Designing a nanobody against an SCP2 domain-containing protein

The surface to be covered lies on an SCP2 domain-containing protein from Chloroflexota. It takes in a helix near the start of the chain, the end of a helix near its tail, and a neighbouring strand and loop, and it mixes hydrophobic, aromatic and polar side chains.

Target sequence: MAIFNSADHLYSILHLVFEEVRAVPEQIETFTHSNLVIRIRTLEPEAEILLDGRQPPLEVFYGERPGKANLEITLPANLLHAIWLGEERASNAFFSGKIKTKGNFTKAMQLMDLFRECERVYPQIAAKQNLV

Starting nanobody: QVQLVESGGGLVRTGGSLRLSCAASGSISGSNIFKWYRQAPGLQREWIATILSDGSADYASSVEGRFTGSRENEETVYLYLNNLEPEDTAVYYCEVLLVRENVSYWGQGTQVTVSS

Structure prediction before any mutation:
Amino acid sequence: MAIFNSADHLYSILHLVFEEVRAVPEQIETFTHSNLVIRIRTLEPEAEILLDGRQPPLEVFYGERPGKANLEITLPANLLHAIWLGEERASNAFFSGKIKTKGNFTKAMQLMDLFRECERVYPQIAAKQNLV
Amino acid sequence: QVQLVESGGGLVRTGGSLRLSCAASGSISGSNIFKWYRQAPGLQREWIATILSDGSADYASSVEGRFTGSRENEETVYLYLNNLEPEDTAVYYCEVLLVRENVSYWGQGTQVTVSS
């Protein structure tokens, strides 16, 4: 069952998540000082966000954007949901081939603090928005 | 360029009801989030409701069960205020965040006054 009704729905949920994450900038300093630009694409629905880790504060752009990213990640939207709920380990999904990447995998380690913060805030947001 | 206009405020007695509306000028992106706030004299602005693009809503505990937000379309939302009490007296503000454009617009507010 698709958790997100549309790209617009997914973007509104992601905005809530990143607004919370941005509120505690010290917890994501590894990413915001990484000098990395990361693109995440989802499937079902198809959506795209760009995470700008070149300087604080964290900037997130929603929707298709031209240009290069240091790392591009593609995964089903339901898998992103499961990872942020703690129902799936990101490492398992990556090594099983459920997450597609383009770029240097060692750069993905610098996303870990950011994704850990997403995992911390997402379950309450998902519950309030009836996604669980 | 977007302008938000709140309306529906006024004077009501304790126990009364009002419907506030917030309408954006022209078409806006479907990736939007409407939020309602209020500010009583001498107090900080208080978030009271969020209405997502799919019409789902979340509320502050101070108003949950009494206030209901709804979405008419991409440009217009309502806030139904029921069982009003004098403590609900405030200027009510609407904000729309255009998520993909990363920009917010605010209305100028509508006064709600609840008399004993």

Every structure here is predicted, and every statement about binding is drawn from those predictions rather than from measurement. Residues are numbered sequentially along each chain, not by an antibody scheme. All mutations are in the nanobody's binding loops, CDR1 to CDR3, and each candidate is compared with the working design, the best one so far.

1. What does Ser31 to Glu do in CDR1? Result: predicted binding is weaker. The mutation adds length and a negative charge, but neither this candidate nor the starting design has a reliable placement on the target, so contacts cannot explain the difference. Ser31 stays.

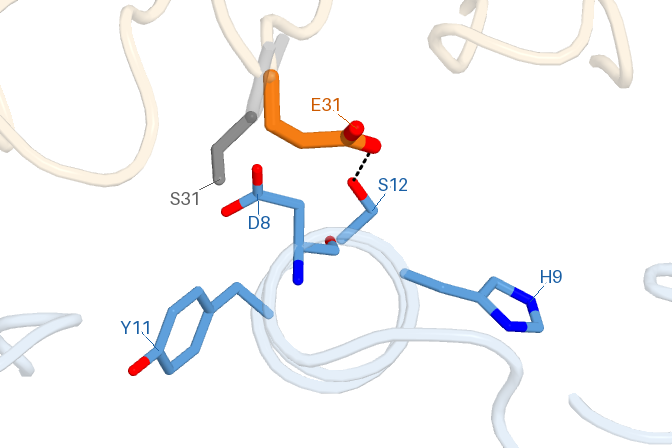
Ser31 to Glu beside target Asp8, His9, Tyr11 and Ser12, with the old side chain gray, the new one orange and target residues blue. Dashes in these pictures mark polar contacts in a single prediction; the text goes by what most predictions agree on, which may be fewer bonds.

2. How do Leu52 to Tyr and Ser53 to Lys fare together in CDR2? Result: the pair is predicted to weaken binding. Both side chains grow, and one gains a positive charge. With the placement still uncertain, neither can be singled out, and both are dropped.

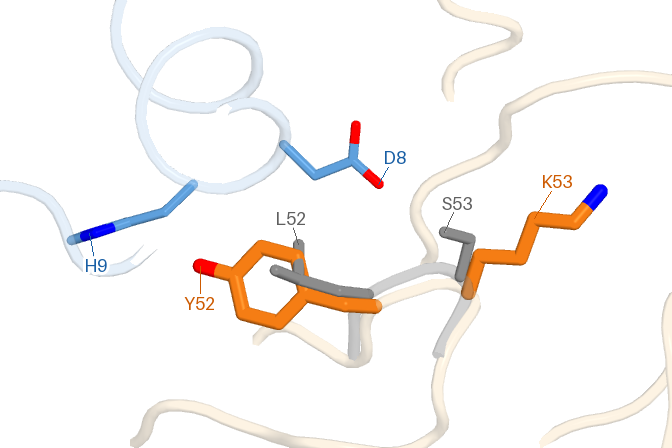
Leu52 to Tyr and Ser53 to Lys near target Asp8 and His9, with the earlier nanobody overlaid on the candidate's pose.

3. What follows from Thr50 to Tyr in CDR2? Result: predicted binding is stronger. The nanobody now takes up a defined position, with Tyr50 resting against target Leu16 and hydrogen bonding to target Gln129. Tyrosine plausibly suits this mixed patch because its ring covers a hydrophobic side chain while its hydroxyl can reach a polar one. This becomes the working design.

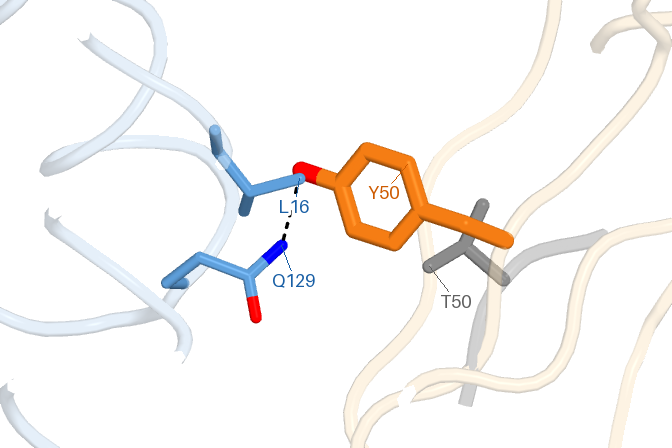
Thr50 to Tyr with target Leu16 and Gln129.

4. What happens with Ile33 to Ser in CDR1? Result: predicted binding is much weaker. Ile33 lies against target His15, whereas the serine candidate has no dependable placement. A small polar group probably cannot replace isoleucine's nonpolar bulk against the helix. Ile33 stays.

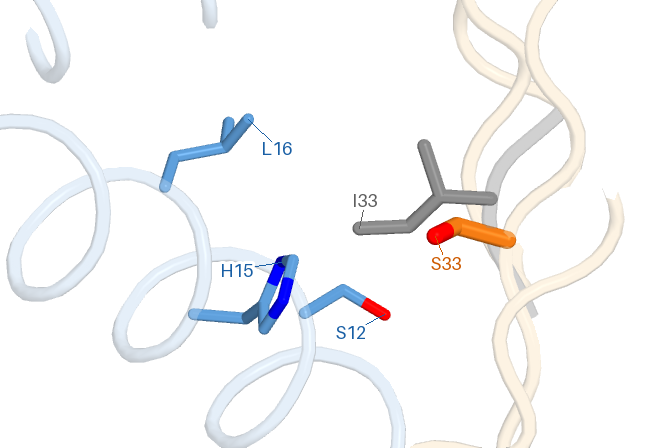
Ile33 to Ser with target Ser12, His15 and Leu16.

5. How does Leu52 to Ser fare? Result: it is predicted to weaken binding greatly. Leu52 spans both target helices, touching Ser12 and Leu16 on one and Gln129 on the other. With serine the placement becomes uncertain, which suggests that this space needs filling. Leu52 is retained.

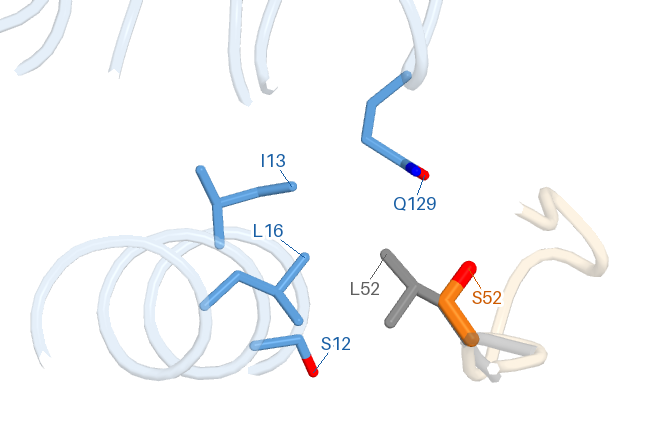
Leu52 to Ser, overlaid on the earlier design's pose, with target Ser12, Ile13, Leu16 and Gln129.

6. What does Ser56 to Thr do in CDR2? Result: predicted binding is about the same. Both residues carry a hydroxyl, and both hydrogen bond to target Gln129, so the added methyl seems to matter little here. The working design keeps Ser56.

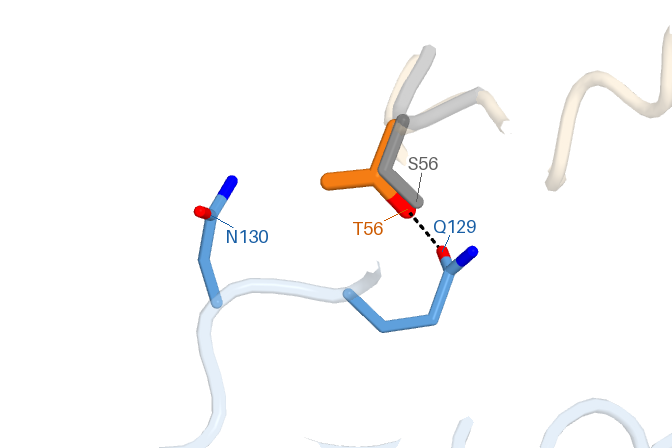
Ser56 to Thr with target Gln129 and Asn130.

7. What follows from Ser31 to Tyr? Result: predicted binding is far weaker. Ser31 sits tight against the target helix, touching Asp8 and hydrogen bonding to the backbone of Asp8 and Ser12 and to the Ser12 side chain. Tyrosine leaves no reliable placement, probably because its ring cannot fit so close. It is discarded.

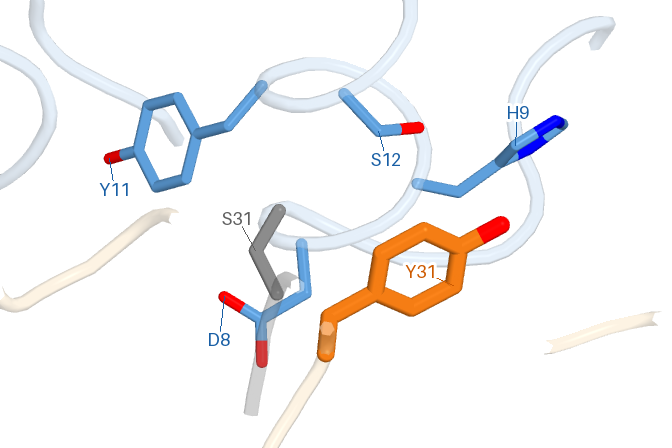
Ser31 to Tyr with target Asp8, His9, Tyr11 and Ser12.

8. What happens with Ser31 to Ala? Result: the mutation is predicted to strengthen binding. Alanine gives up the hydroxyl's hydrogen bonds, yet still touches target Asp8 and bonds to it through its own backbone. Burying a hydroxyl means stripping away its water, and serine's bonds may not repay that cost. Ala31 is carried forward.

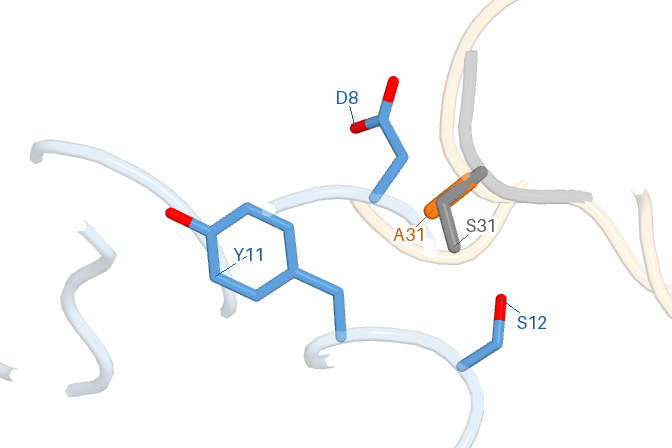
Ser31 to Ala with target Asp8, Tyr11 and Ser12.

9. How do Ser56 to Thr and Asp58 to Thr fare together in CDR2? Result: predicted binding is stronger. Position 56 trades its hydrogen bond to target Gln129 for close packing. Position 58 loses a salt bridge to target Lys128, but stays against it and gains a hydrogen bond to Gln129. Elsewhere, nanobody Ile33 reaches target Leu16, and nanobody Tyr50 loses its bond to Gln129. Thr56 alone makes little difference in candidate 6, so the gain may come from Thr58 or from the combination. Both are kept.

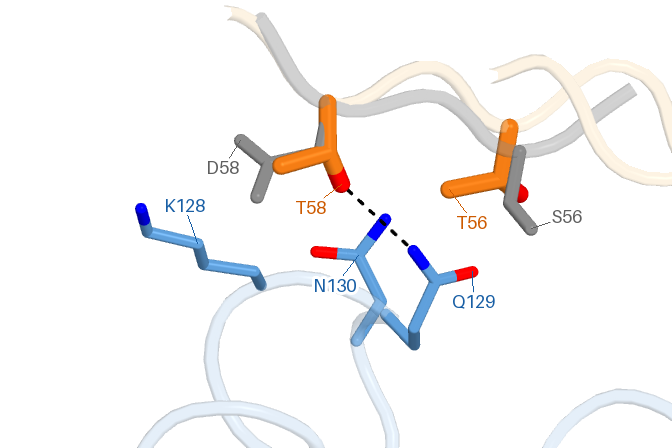
Ser56 to Thr and Asp58 to Thr with target Lys128, Gln129 and Asn130.

10. What does Ala31 to Ser do in this setting? Result: predicted binding is weaker. Serine recovers its hydrogen bonds to target Asp8 and Ser12, but lacks alanine's backbone bond to Asp8 and its contact with target Tyr11. As in candidate 8, extra hydrogen bonds need not mean a better interface. Ala31 stays.

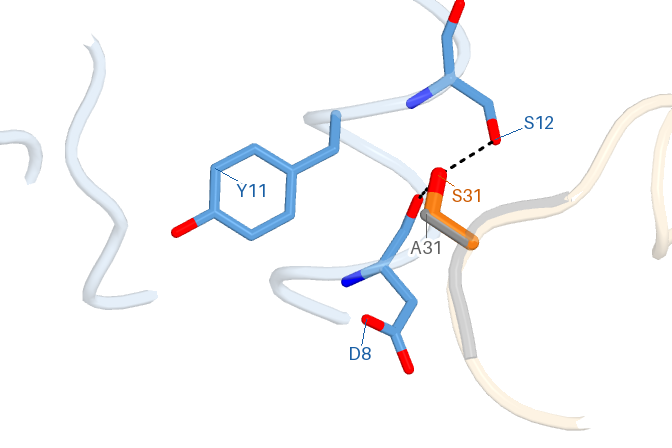
Ala31 to Ser with target Asp8, Tyr11 and Ser12.

11. What follows from Asp54 to Asn in CDR2? Result: it is predicted to strengthen binding. Either residue only grazes target His9, so the contacts do not explain the gain. Removing a negative charge in the neighbourhood of target Asp8 is one possible reason. Asn54 joins the working design.

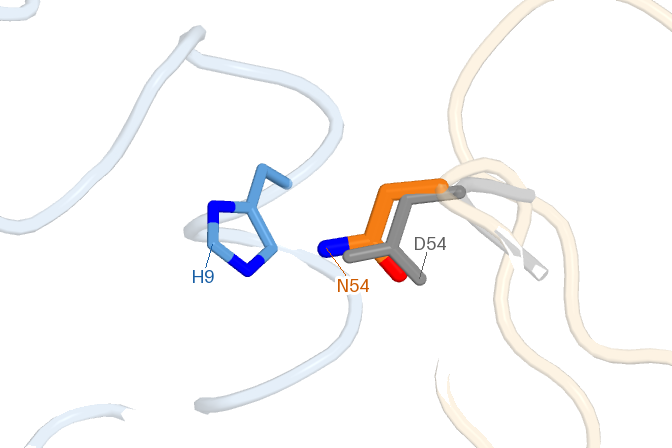
Asp54 to Asn with target His9.

12. What happens with Tyr50 to Thr and Asn54 to Gly? Result: predicted binding is weaker. Thr50 makes no lasting contact where tyrosine covers target Leu16. Nanobody Ile33 also leaves Leu16, and nanobody Thr58 loses its bond to target Gln129. New contacts do not compensate: the Gly54 backbone bonds to target Asn5, nanobody Leu52 meets target Ile13, and nanobody Ser53 engages target Asp8 and Ser12. Candidate 3 points to the lost tyrosine as a likely cause, though glycine's share is unknown. Neither mutation is kept.

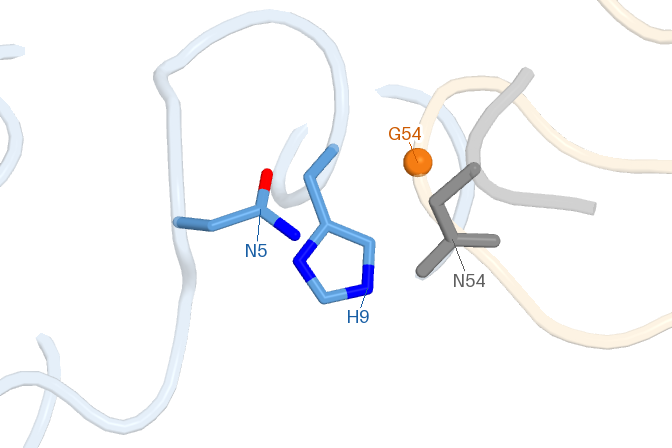
Asn54 to Gly with target Asn5 and His9.

13. How does Ala57 to Asn fare in CDR2? Result: predicted binding is much weaker. Ala57 merely brushes target Lys128 and Gln129, and asparagine holds no consistent contact. Further away, nanobody Ile33 loses target Ser12 and Leu16, and nanobody Leu52 loses Ser12, although nanobody Asn54 settles against target His9 and the Thr56 backbone bonds to target Gln129. The larger side chain may shift how the nanobody sits, loosening its central packing. Ala57 remains.

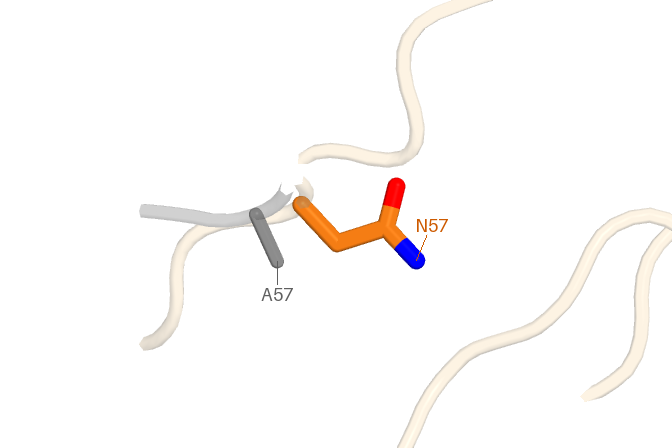
Ala57 to Asn, with no target residue near enough to be drawn.

14. What does Ala31 to Arg do? Result: it is predicted to weaken binding sharply. Alanine's close fit against target Asp8 gives way to an uncertain placement. Arginine could in principle pair with that aspartate, but there seems to be too little room, as with tyrosine. Ala31 is retained.

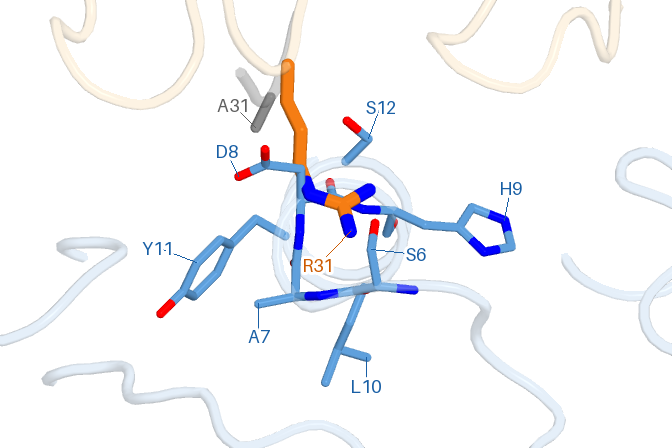
Ala31 to Arg, overlaid on the earlier design's pose, with target residues Ser6 through Ser12.

15. What follows from Leu97 to Asn and Val99 to Ile in CDR3? Result: predicted binding is weaker. Asn97 replaces leucine's packing against target His15 with a hydrogen bond. Ile99 keeps valine's contacts with target Tyr11, His15 and Tyr62 and adds Ser12. Either lost nonpolar cover at 97 or crowding at 99 could be responsible. Both mutations are dropped.

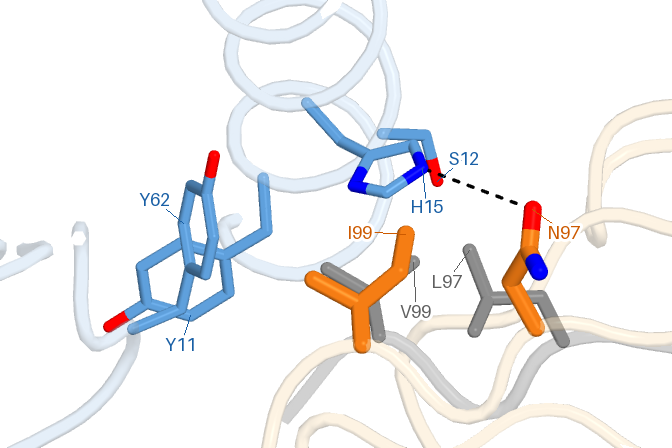
Leu97 to Asn and Val99 to Ile with target Tyr11, Ser12, His15 and Tyr62.

16. What happens with Leu52 to Ile? Result: predicted binding is essentially unchanged. Isoleucine still meets target Ser12 and Gln129 but no longer reaches Leu16. Set beside the serine candidate, this suggests that moderate hydrophobic bulk matters more than exact shape. Leu52 stays.

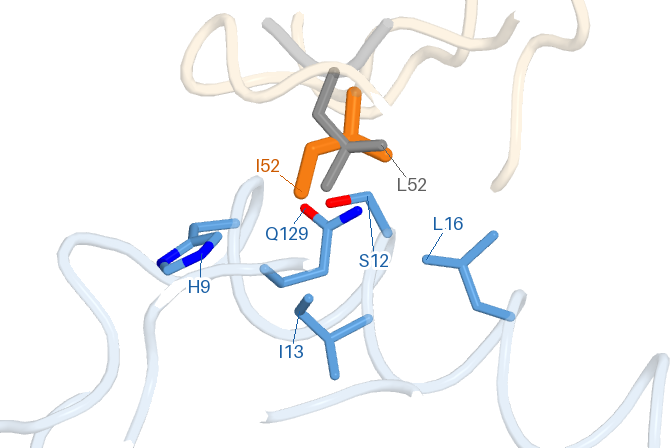
Leu52 to Ile with target His9, Ser12, Ile13, Leu16 and Gln129.

The best design overall is candidate 11, which carries Ser31 to Ala, Thr50 to Tyr, Asp54 to Asn, Ser56 to Thr and Asp58 to Thr. Its predicted binding is far stronger than that of the starting design, and its interface is modelled with confidence.

Final nanobody: QVQLVESGGGLVRTGGSLRLSCAASGSISGANIFKWYRQAPGLQREWIAYILSNGTATYASSVEGRFTGSRENEETVYLYLNNLEPEDTAVYYCEVLLVRENVSYWGQGTQVTVSS

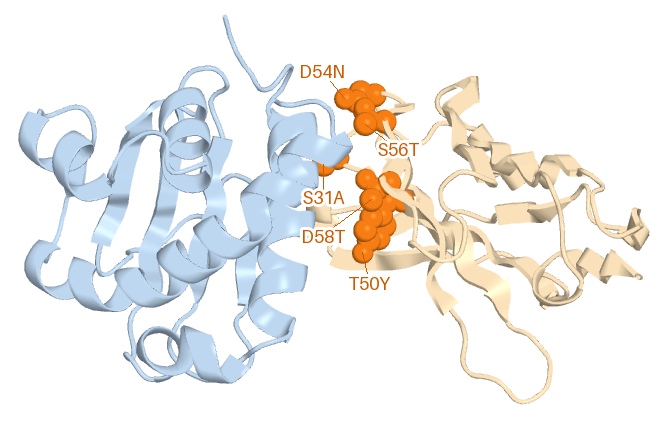
The whole final complex, with the target pale blue, the nanobody pale orange and side chains that differ from the start as orange spheres.

Against this target, the predictions favor a hydrophobic centre, with nanobody Ile33, Tyr50 and leucine or isoleucine at 52 covering the patch around target Ser12, His15 and Leu16. Beside it, nanobody Leu97 and Val99 lie against target His15, while Val99 and Arg100 meet target Tyr11 and Tyr62, though none of these CDR3 residues is tested alone. Position 31 does best with a small, nonpolar alanine against target Asp8. Toward the edge, the predictions prefer neutral asparagine to aspartate at 54, and paired threonines at 56 and 58 facing target Lys128 and Gln129. They disfavor long or bulky side chains at 31, serine at 33 or 52, and asparagine in place of the small alanine at 57. An added hydrogen bond is no guarantee of stronger predicted binding, especially where nonpolar packing is lost along the way.